Mutations in a nanobody directed at a CobQ/CobB/MinD/ParA domain protein

The surface covered by the nanobody was a patch of strands and loops on the CobQ/CobB/MinD/ParA nucleotide binding domain-containing protein from Sphingomonadales. It centred on a short strand flanked by an acidic loop and a glycine-containing turn. All structures here were modelled, and every outcome reflects a prediction about the interface, with no affinity measured.

Target sequence: MAVILCHSPKGGTGTTFLAAQLALAFADRNRDVTVISTAMNDSLPLHLALPPAVTLPDLEGQAEDAVMVQGIDLRNCARAPRDPDFVPMLQDAGLLSPASERVLIIDVPSGERGLAQRLLPFASLHLCALTPAPDCVALLPQFHEELGEGALDQTLFLVNCLDETRRLARHTTAFLRELFGANLIGRVRQDESVVEALAMLQTLGRYAPSSAALADVTEIAEHVLLRLAAQAELAPQPAPAQQPQTGDIAPAGKSRAA

Starting nanobody (VHH, 124 residues): QVQLQESGGGLVQAGDSLRLSCAASGRTFDIHYMGWFRQAPGKEREFVAGISVGNGSAHYADFVKGRFTISRDNVKNTVYLQMNSLKPEDTAVYYCAATDEQYIVSWRSYDWYWGQGTQVTVSS

The predicted pose of the binder on its target:
């Protein structure tokens, strides 16, 4: 079981884009993936090339009303930031079960720090997208303080929208490499194909299979999978879980497959 | 195009099990989702179970209640519906369906390639 928290110190750093692209990369590797967006103004469907009128179900939706892209199960839980029962709901749905082989990606807006703090104890990894800009970097001390001591042991950073032709971006990225060391796991280059794919209502991989951003996200996804595998090898063997190992989401009324 | 051939229907008693098969042929490499639907006399066609070809993620209608299991053999391009604890209410024509769409927005609302259907009759 892997729970990936996507939460960043500033809006507009591409955290939802990262969540969508990682989900697609994991699905390409035949992983069973669920993505939960927690934003009111949810851009996750757009990053997955869904028609603009599509509304994602919450965790209580019926199975026949599922929204899926490339086998990725998509949910929107916009009430989660204000719902103290959200984590219990995830547990009751079996989404946090150690026996699950599902990859769960939870996308939390930068302003919803309380939700991120509540989810962090259950996260296998925390992914933090930064831009190489002074206003994003200036927020790091407060972001670190709010997540708490030890939380950064599971935090992996990446630099998004990197234009290496710009001196400030190179300088800022070099600073972040010094600051985070091995926990800066990669970068995503600025790439016009990302915006073009959105305009064409296509996934980046379908629109521009040779794009630099796609290659960069693919490398990040591989690194994330290696970190999850290494973490699983070091974990104590758990007692048998109450729930059977399944890839299924447990919507209202769904029965478990044998 | 994609062609779907169902088999395995028949007449059974309540409480019995039955396994439906659906073999896909033609341009199957573009198929992303497959599923089973059913239509009882005088009723609309309804979703029973669906599966993602890539990762094998399965979805079931609420009335299934753990009695049915969908599975896929990617080598044979065949989807199965194992139906256990059958009830007279399960009597219907069962249709295999497939789509080349990369997304699902409700299992009921897409243009599907359809099989010809196989009759399942469950007597008391």

Residues were numbered sequentially along each chain, without an antibody numbering scheme. In the starting model, the nanobody's CDR3 ran along target residues Glu64 to Gln70 and paired with their backbone, while CDR1 and CDR2 lay over target Met68 and Gly71. Each trial was made on the running best, initially the starting design, and compared with it.

Trial 1 introduced W107I in CDR3. The tryptophan had packed against target Glu64 and Met68 and formed a main-chain hydrogen bond with Glu64. Computed binding went down, and the complex could not be modelled reliably. Isoleucine is also hydrophobic, but probably could not cover the area spanned by the flat indole ring.

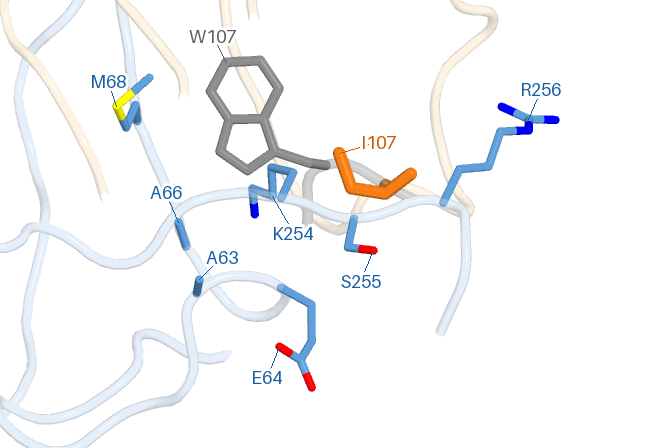
W107I near target Glu64, Ala66 and Met68, with the old side chain in gray, the new one in orange and target residues in blue. These views use one predicted model apiece and draw its polar contacts as dashes; only those that persist from model to model count as bonds in the text.

Trial 2 tested S106W at the neighbouring position, where serine was hydrogen-bonded to the backbone of target Glu64 and paired through its main chain with Ala66. Computed binding again went down, with no dependable placement of the nanobody. A large ring may have been hard to accommodate so close to the target backbone.

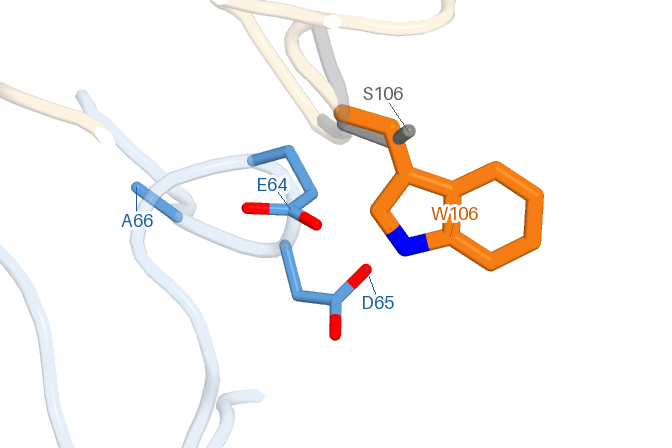
S106W with target Glu64, Asp65 and Ala66.

Trial 3 moved to CDR1 with Y33N. The nanobody's Tyr33 rested on target Met68 and hydrogen-bonded to the backbone of Gln70 and Gly71. The mutation sent computed binding down and left the binding geometry uncertain. Asparagine can form hydrogen bonds, but was probably too short to reach the same partners.

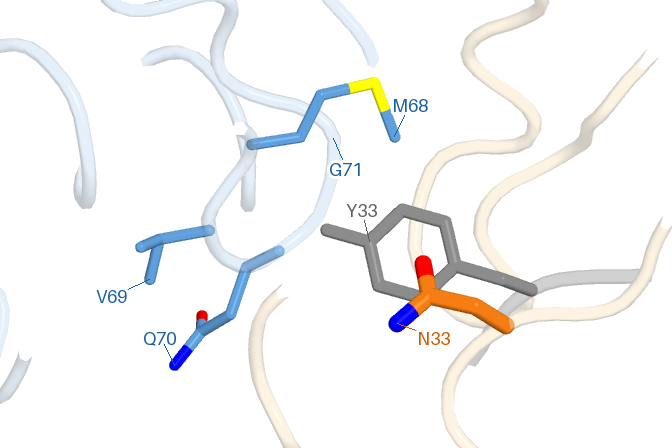
Y33N with target Met68, Gln70 and Gly71.

In trial 4, Y33V replaced the same tyrosine, which lay between target Met68 and the turn. Computed binding went down here too, and no reliable complex emerged. Valine kept some hydrophobic character, but lacked both the reach of the ring and its hydroxyl.

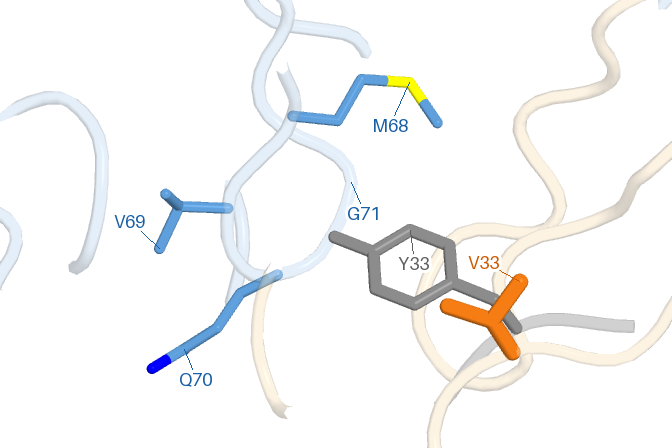
Y33V beside target residues Met68 to Gly71.

Trial 5 put an acid in place of that ring, with Y33E. Computed binding went down without a well-defined pose. A carboxylate cannot normally donate a hydrogen bond to a backbone carbonyl, and it was presumably a poor neighbour for the methionine.

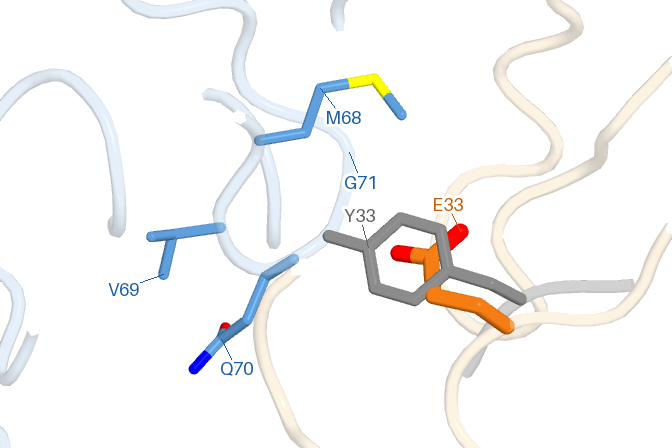
Y33E and the target's Met68, Gln70 and Gly71.

Trial 6 combined S52G/N55K/R108E. In CDR2, Ser52 had only grazed target Gln70 and Gly71, while Asn55 packed against Asn30 and Gly71 and hydrogen-bonded to the Gly71 backbone. Arg108 in CDR3 had formed salt bridges with target Glu64 and Asp65. Together the mutations took computed binding down, and the new contacts could not be assigned. Placing a glutamate beside the acidic loop was a plausible cause, but its effect was not separated from the others.

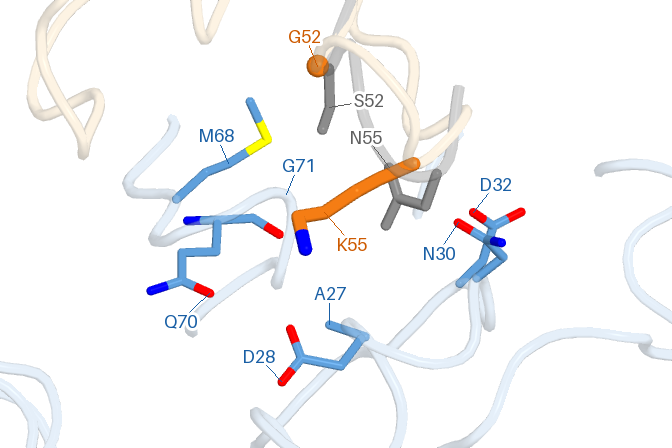
N55K and S52G with target Asn30, Asp32, Gln70 and Gly71.

Trial 7 made Y33I/S52D/R108G, replacing the tyrosine on target Met68, the serine at the edge of the turn and the arginine paired with the acidic loop. Computed binding went down, and the model gave no trustworthy arrangement. Given the earlier substitutions at position 33, loss of the tyrosine might have been enough, although the other mutations could have contributed.

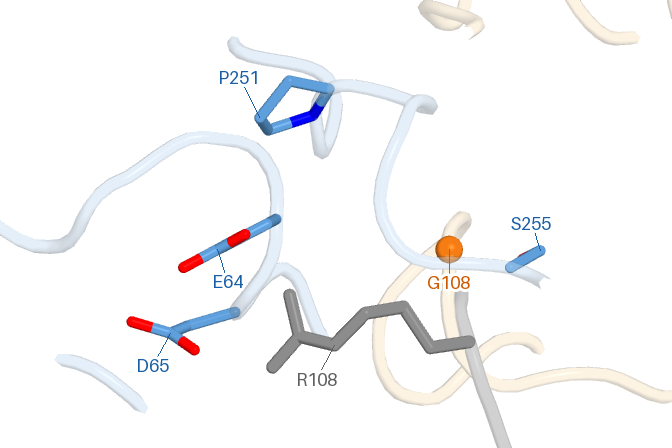
R108G near target Glu64 and Asp65.

Trial 8 tested Y33S alone, at the position that had linked target Met68 to the Gln70 and Gly71 backbone. Computed binding went down, once more with the pose unresolved. Serine retained a hydroxyl but held it close to the main chain. The series suggested that the position needed a ring for packing with a hydrogen-bonding group at its far end.

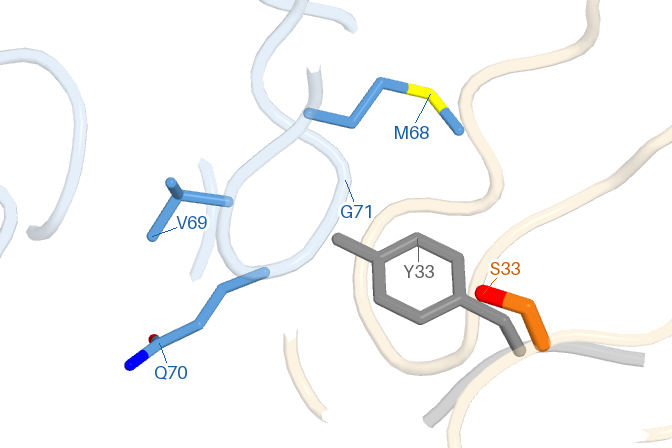
Y33S with target Met68, Val69, Gln70 and Gly71.

Trial 9 introduced V105W in CDR3, where the valine had packed against target Val54 and Val67. Computed binding went down sharply, and no credible complex was obtained. This small hydrophobic site probably had no room for an indole. The starting design remained the running best.

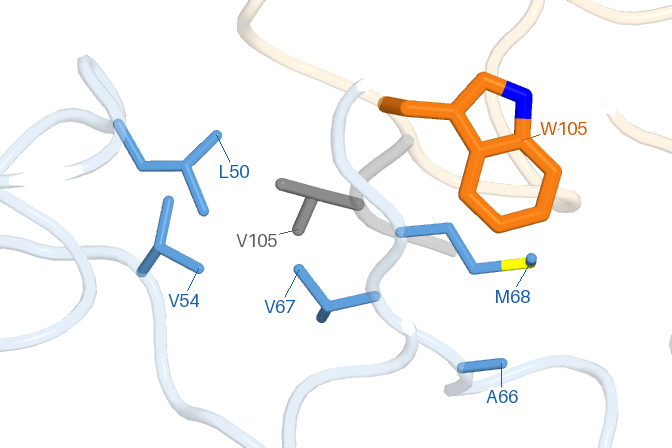
V105W among target Leu50, Val54 and Val67.

Trial 10 made S57R in CDR2. The serine had been in only marginal contact with target Asp32, Met68 and Gly71. Computed binding went up by a large margin, and this design became the running best. In a shifted pose, Arg57 formed salt bridges with target Asp32 and Asp73, packed against Asp73 and hydrogen-bonded to Thr34. The nanobody's His59 also gained contact with target Ala63. The long, positive side chain apparently reached an acidic patch that serine could not, which seemed to outweigh the like charge of the target's nearby Arg102.

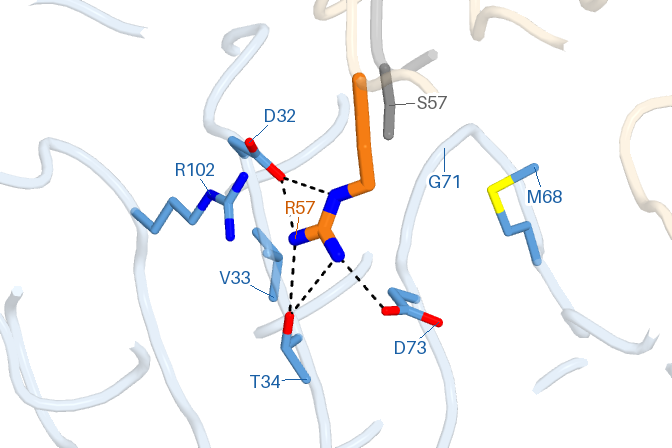
S57R with target Asp32, Thr34, Asp73 and Arg102.

Trial 11 added G54Y, also in CDR2, where the glycine had just brushed target Asn30. Computed binding went up, and the mutation was carried forward. The pose shifted, and the new Tyr54 packed against target Gln70 and Gly71. A turn containing glycine leaves its backbone exposed, and probably offered a suitable surface for a flat ring.

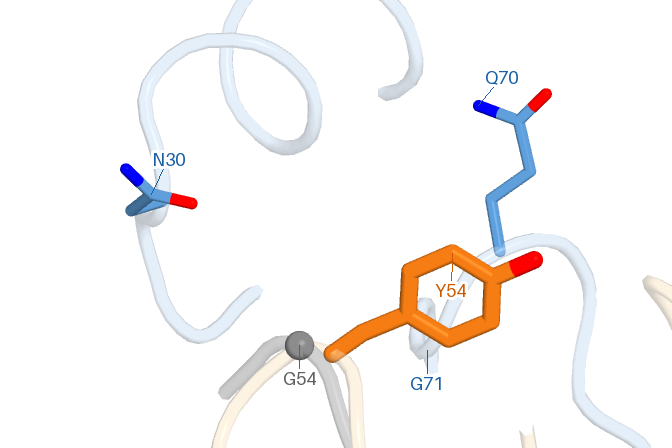
G54Y with target Asn30, Gln70 and Gly71.

Trial 12 combined S52E/Y54W/Y103A. Ser52 had lain at the fringe of target Gly71, Tyr54 had covered Gln70 and Gly71, and Tyr103 in CDR3 had packed against Leu50, Pro51 and Val69. Computed binding went down steeply, and the nanobody could not be placed with confidence. Alanine would have left a hydrophobic patch uncovered, while glutamate and tryptophan might have crowded the turn, but no single mutation could be held responsible.

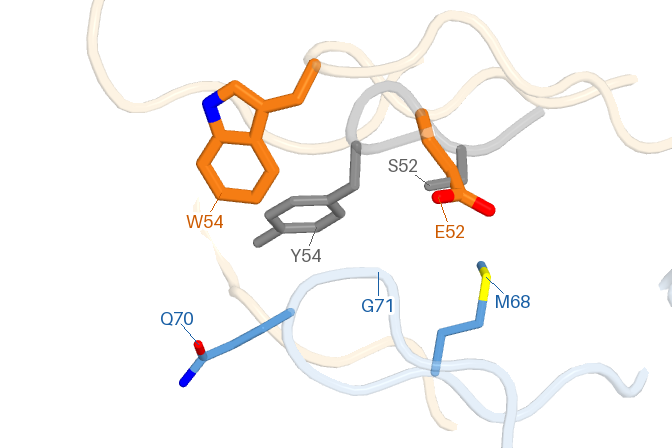
Y54W and S52E with target Met68, Gln70 and Gly71.

Trial 13 tested S106M. In the running best, this serine was hydrogen-bonded to the backbone of target Glu64. The mutation drove computed binding far down. Met106 made a main-chain hydrogen bond with target Ala66, but the bond to Glu64 was gone. As the pose shifted, Arg57 lost its hydrogen bond to target Thr34 and Arg108 lost its salt bridge with Glu64. Together with S106W, this suggested that a small polar residue here helped to seat the whole nanobody.

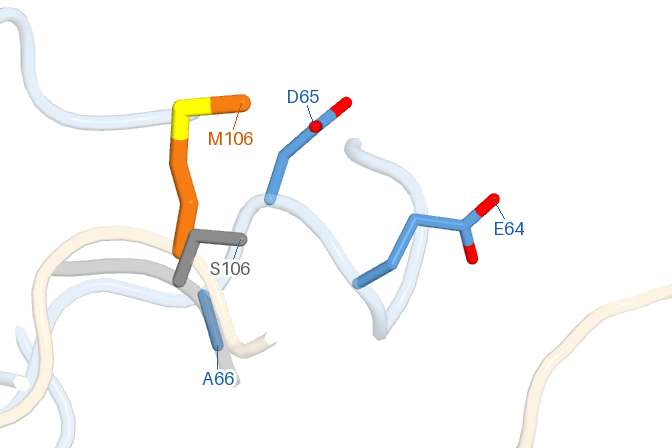
S106M beside target Glu64, Asp65 and Ala66.

Trial 14 introduced H59Y at the end of CDR2, where the histidine had packed against target Met68. Computed binding went up, giving a new running best. With some movement of the pose, Tyr59 packed against target Ala66, Met68 and Asp73 and hydrogen-bonded to Asp73, while the nanobody's Asn55 came to rest against target Asp32. The larger ring probably filled this surface more completely.

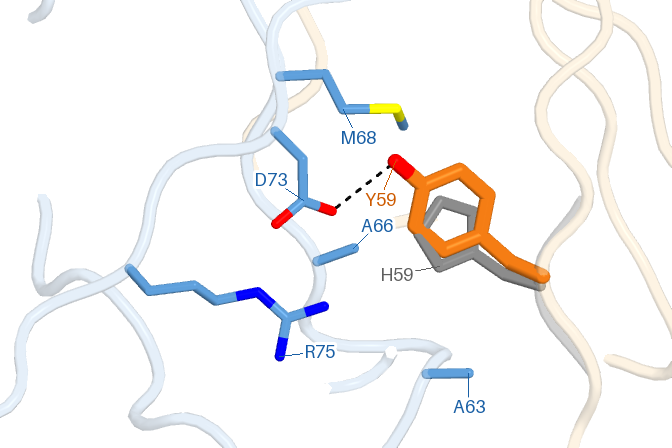
H59Y with target Ala66, Met68 and Asp73.

Trial 15 made Y59W, replacing the tyrosine that lay on target Ala66, Met68 and Asp73 and hydrogen-bonded to the aspartate. Computed binding stayed about level, and tyrosine was retained. In a shifted pose, tryptophan kept that packing and extended it to target Ala63, but lacked the hydrogen bond. Either the extra packing compensated, or broad aromatic coverage had mattered more than the hydroxyl.

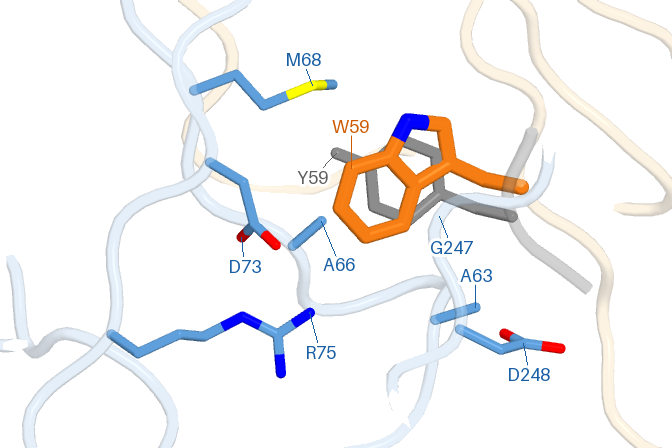
Y59W with target Ala63, Ala66, Met68 and Asp73.

Trial 16 combined E101K/Q102T/R108N in CDR3. Glu101 had no persistent target contact, Gln102 paired through its main chain with target Gln70, and Arg108 by then formed a salt bridge with Asp65. Computed binding went up, and all three mutations entered the running best. The pose shifted, but Lys101 still had no regular partner, Thr102 kept the main-chain bond, and Asn108 only skimmed target Glu64. These contacts did not explain the gain, and no mutation could be credited individually. The salt bridge was evidently dispensable in this combination.

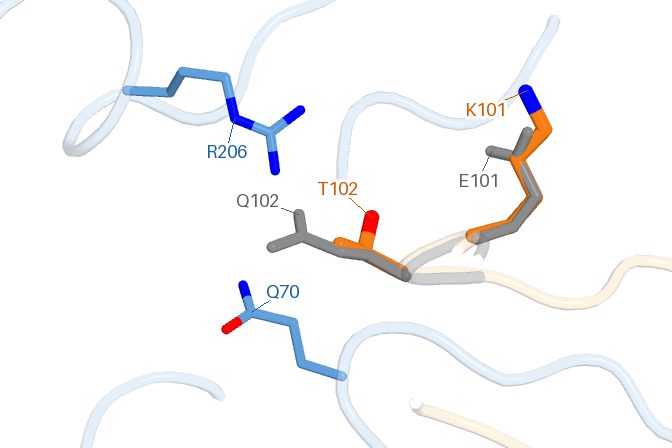
Q102T and E101K with target Gln70 and Arg206.

Trial 17 tested Y54L, at the tyrosine packed against target Gln70 and Gly71. Computed binding went down, so the mutation was dropped. Leucine kept contact with Gln70 but not Gly71, although the nanobody's framework Phe47 gained contact with target Ala63. The branched side chain probably covered the turn less well than a ring.

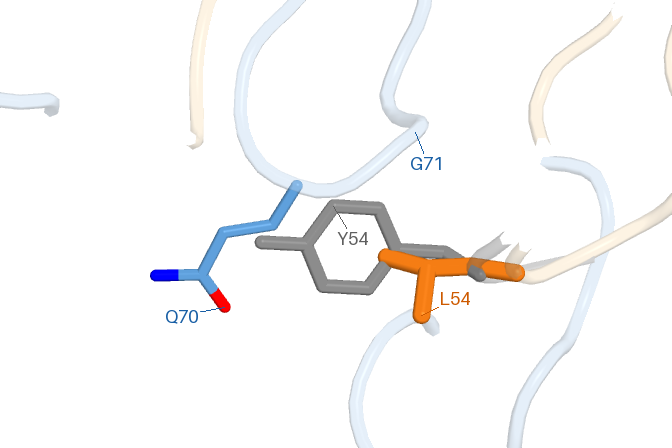
Y54L with target Gln70 and Gly71.

The best design overall was that of trial 16, which carried G54Y/S57R/H59Y/E101K/Q102T/R108N. Its computed binding was far above that of the starting nanobody, and its interface was predicted with confidence.

Final sequence: QVQLQESGGGLVQAGDSLRLSCAASGRTFDIHYMGWFRQAPGKEREFVAGISVYNGRAYYADFVKGRFTISRDNVKNTVYLQMNSLKPEDTAVYYCAATDKTYIVSWNSYDWYWGQGTQVTVSS

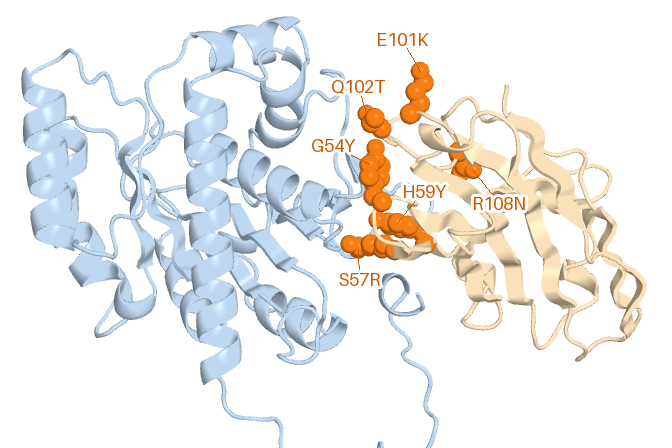
The whole final complex, with the target in pale blue, the nanobody in pale orange and side chains that differ from the start as orange spheres.

Taken together, the predictions favored a binder whose CDR3 paired with the backbone of target Glu64, Met68 and Gln70, with aromatic side chains gathered around Met68. On the nanobody, these were Tyr33, whose hydroxyl could reach the turn, Trp107, and tyrosine or tryptophan at position 59. The largest predicted gain came from an arginine at position 57, facing target Asp32 and Asp73. Tyrosine at position 54 was preferred to glycine or leucine over target Gln70 and Gly71. Tyr103 on target Leu50 and Val69 appeared worth keeping, although it was never changed alone, whereas position 108 did not have to be positively charged. The predictions favored keeping a compact hydrophobic residue at position 105 and a small polar one at 106, avoiding bulk at either, and avoiding non-aromatic replacements for Tyr33 and Trp107.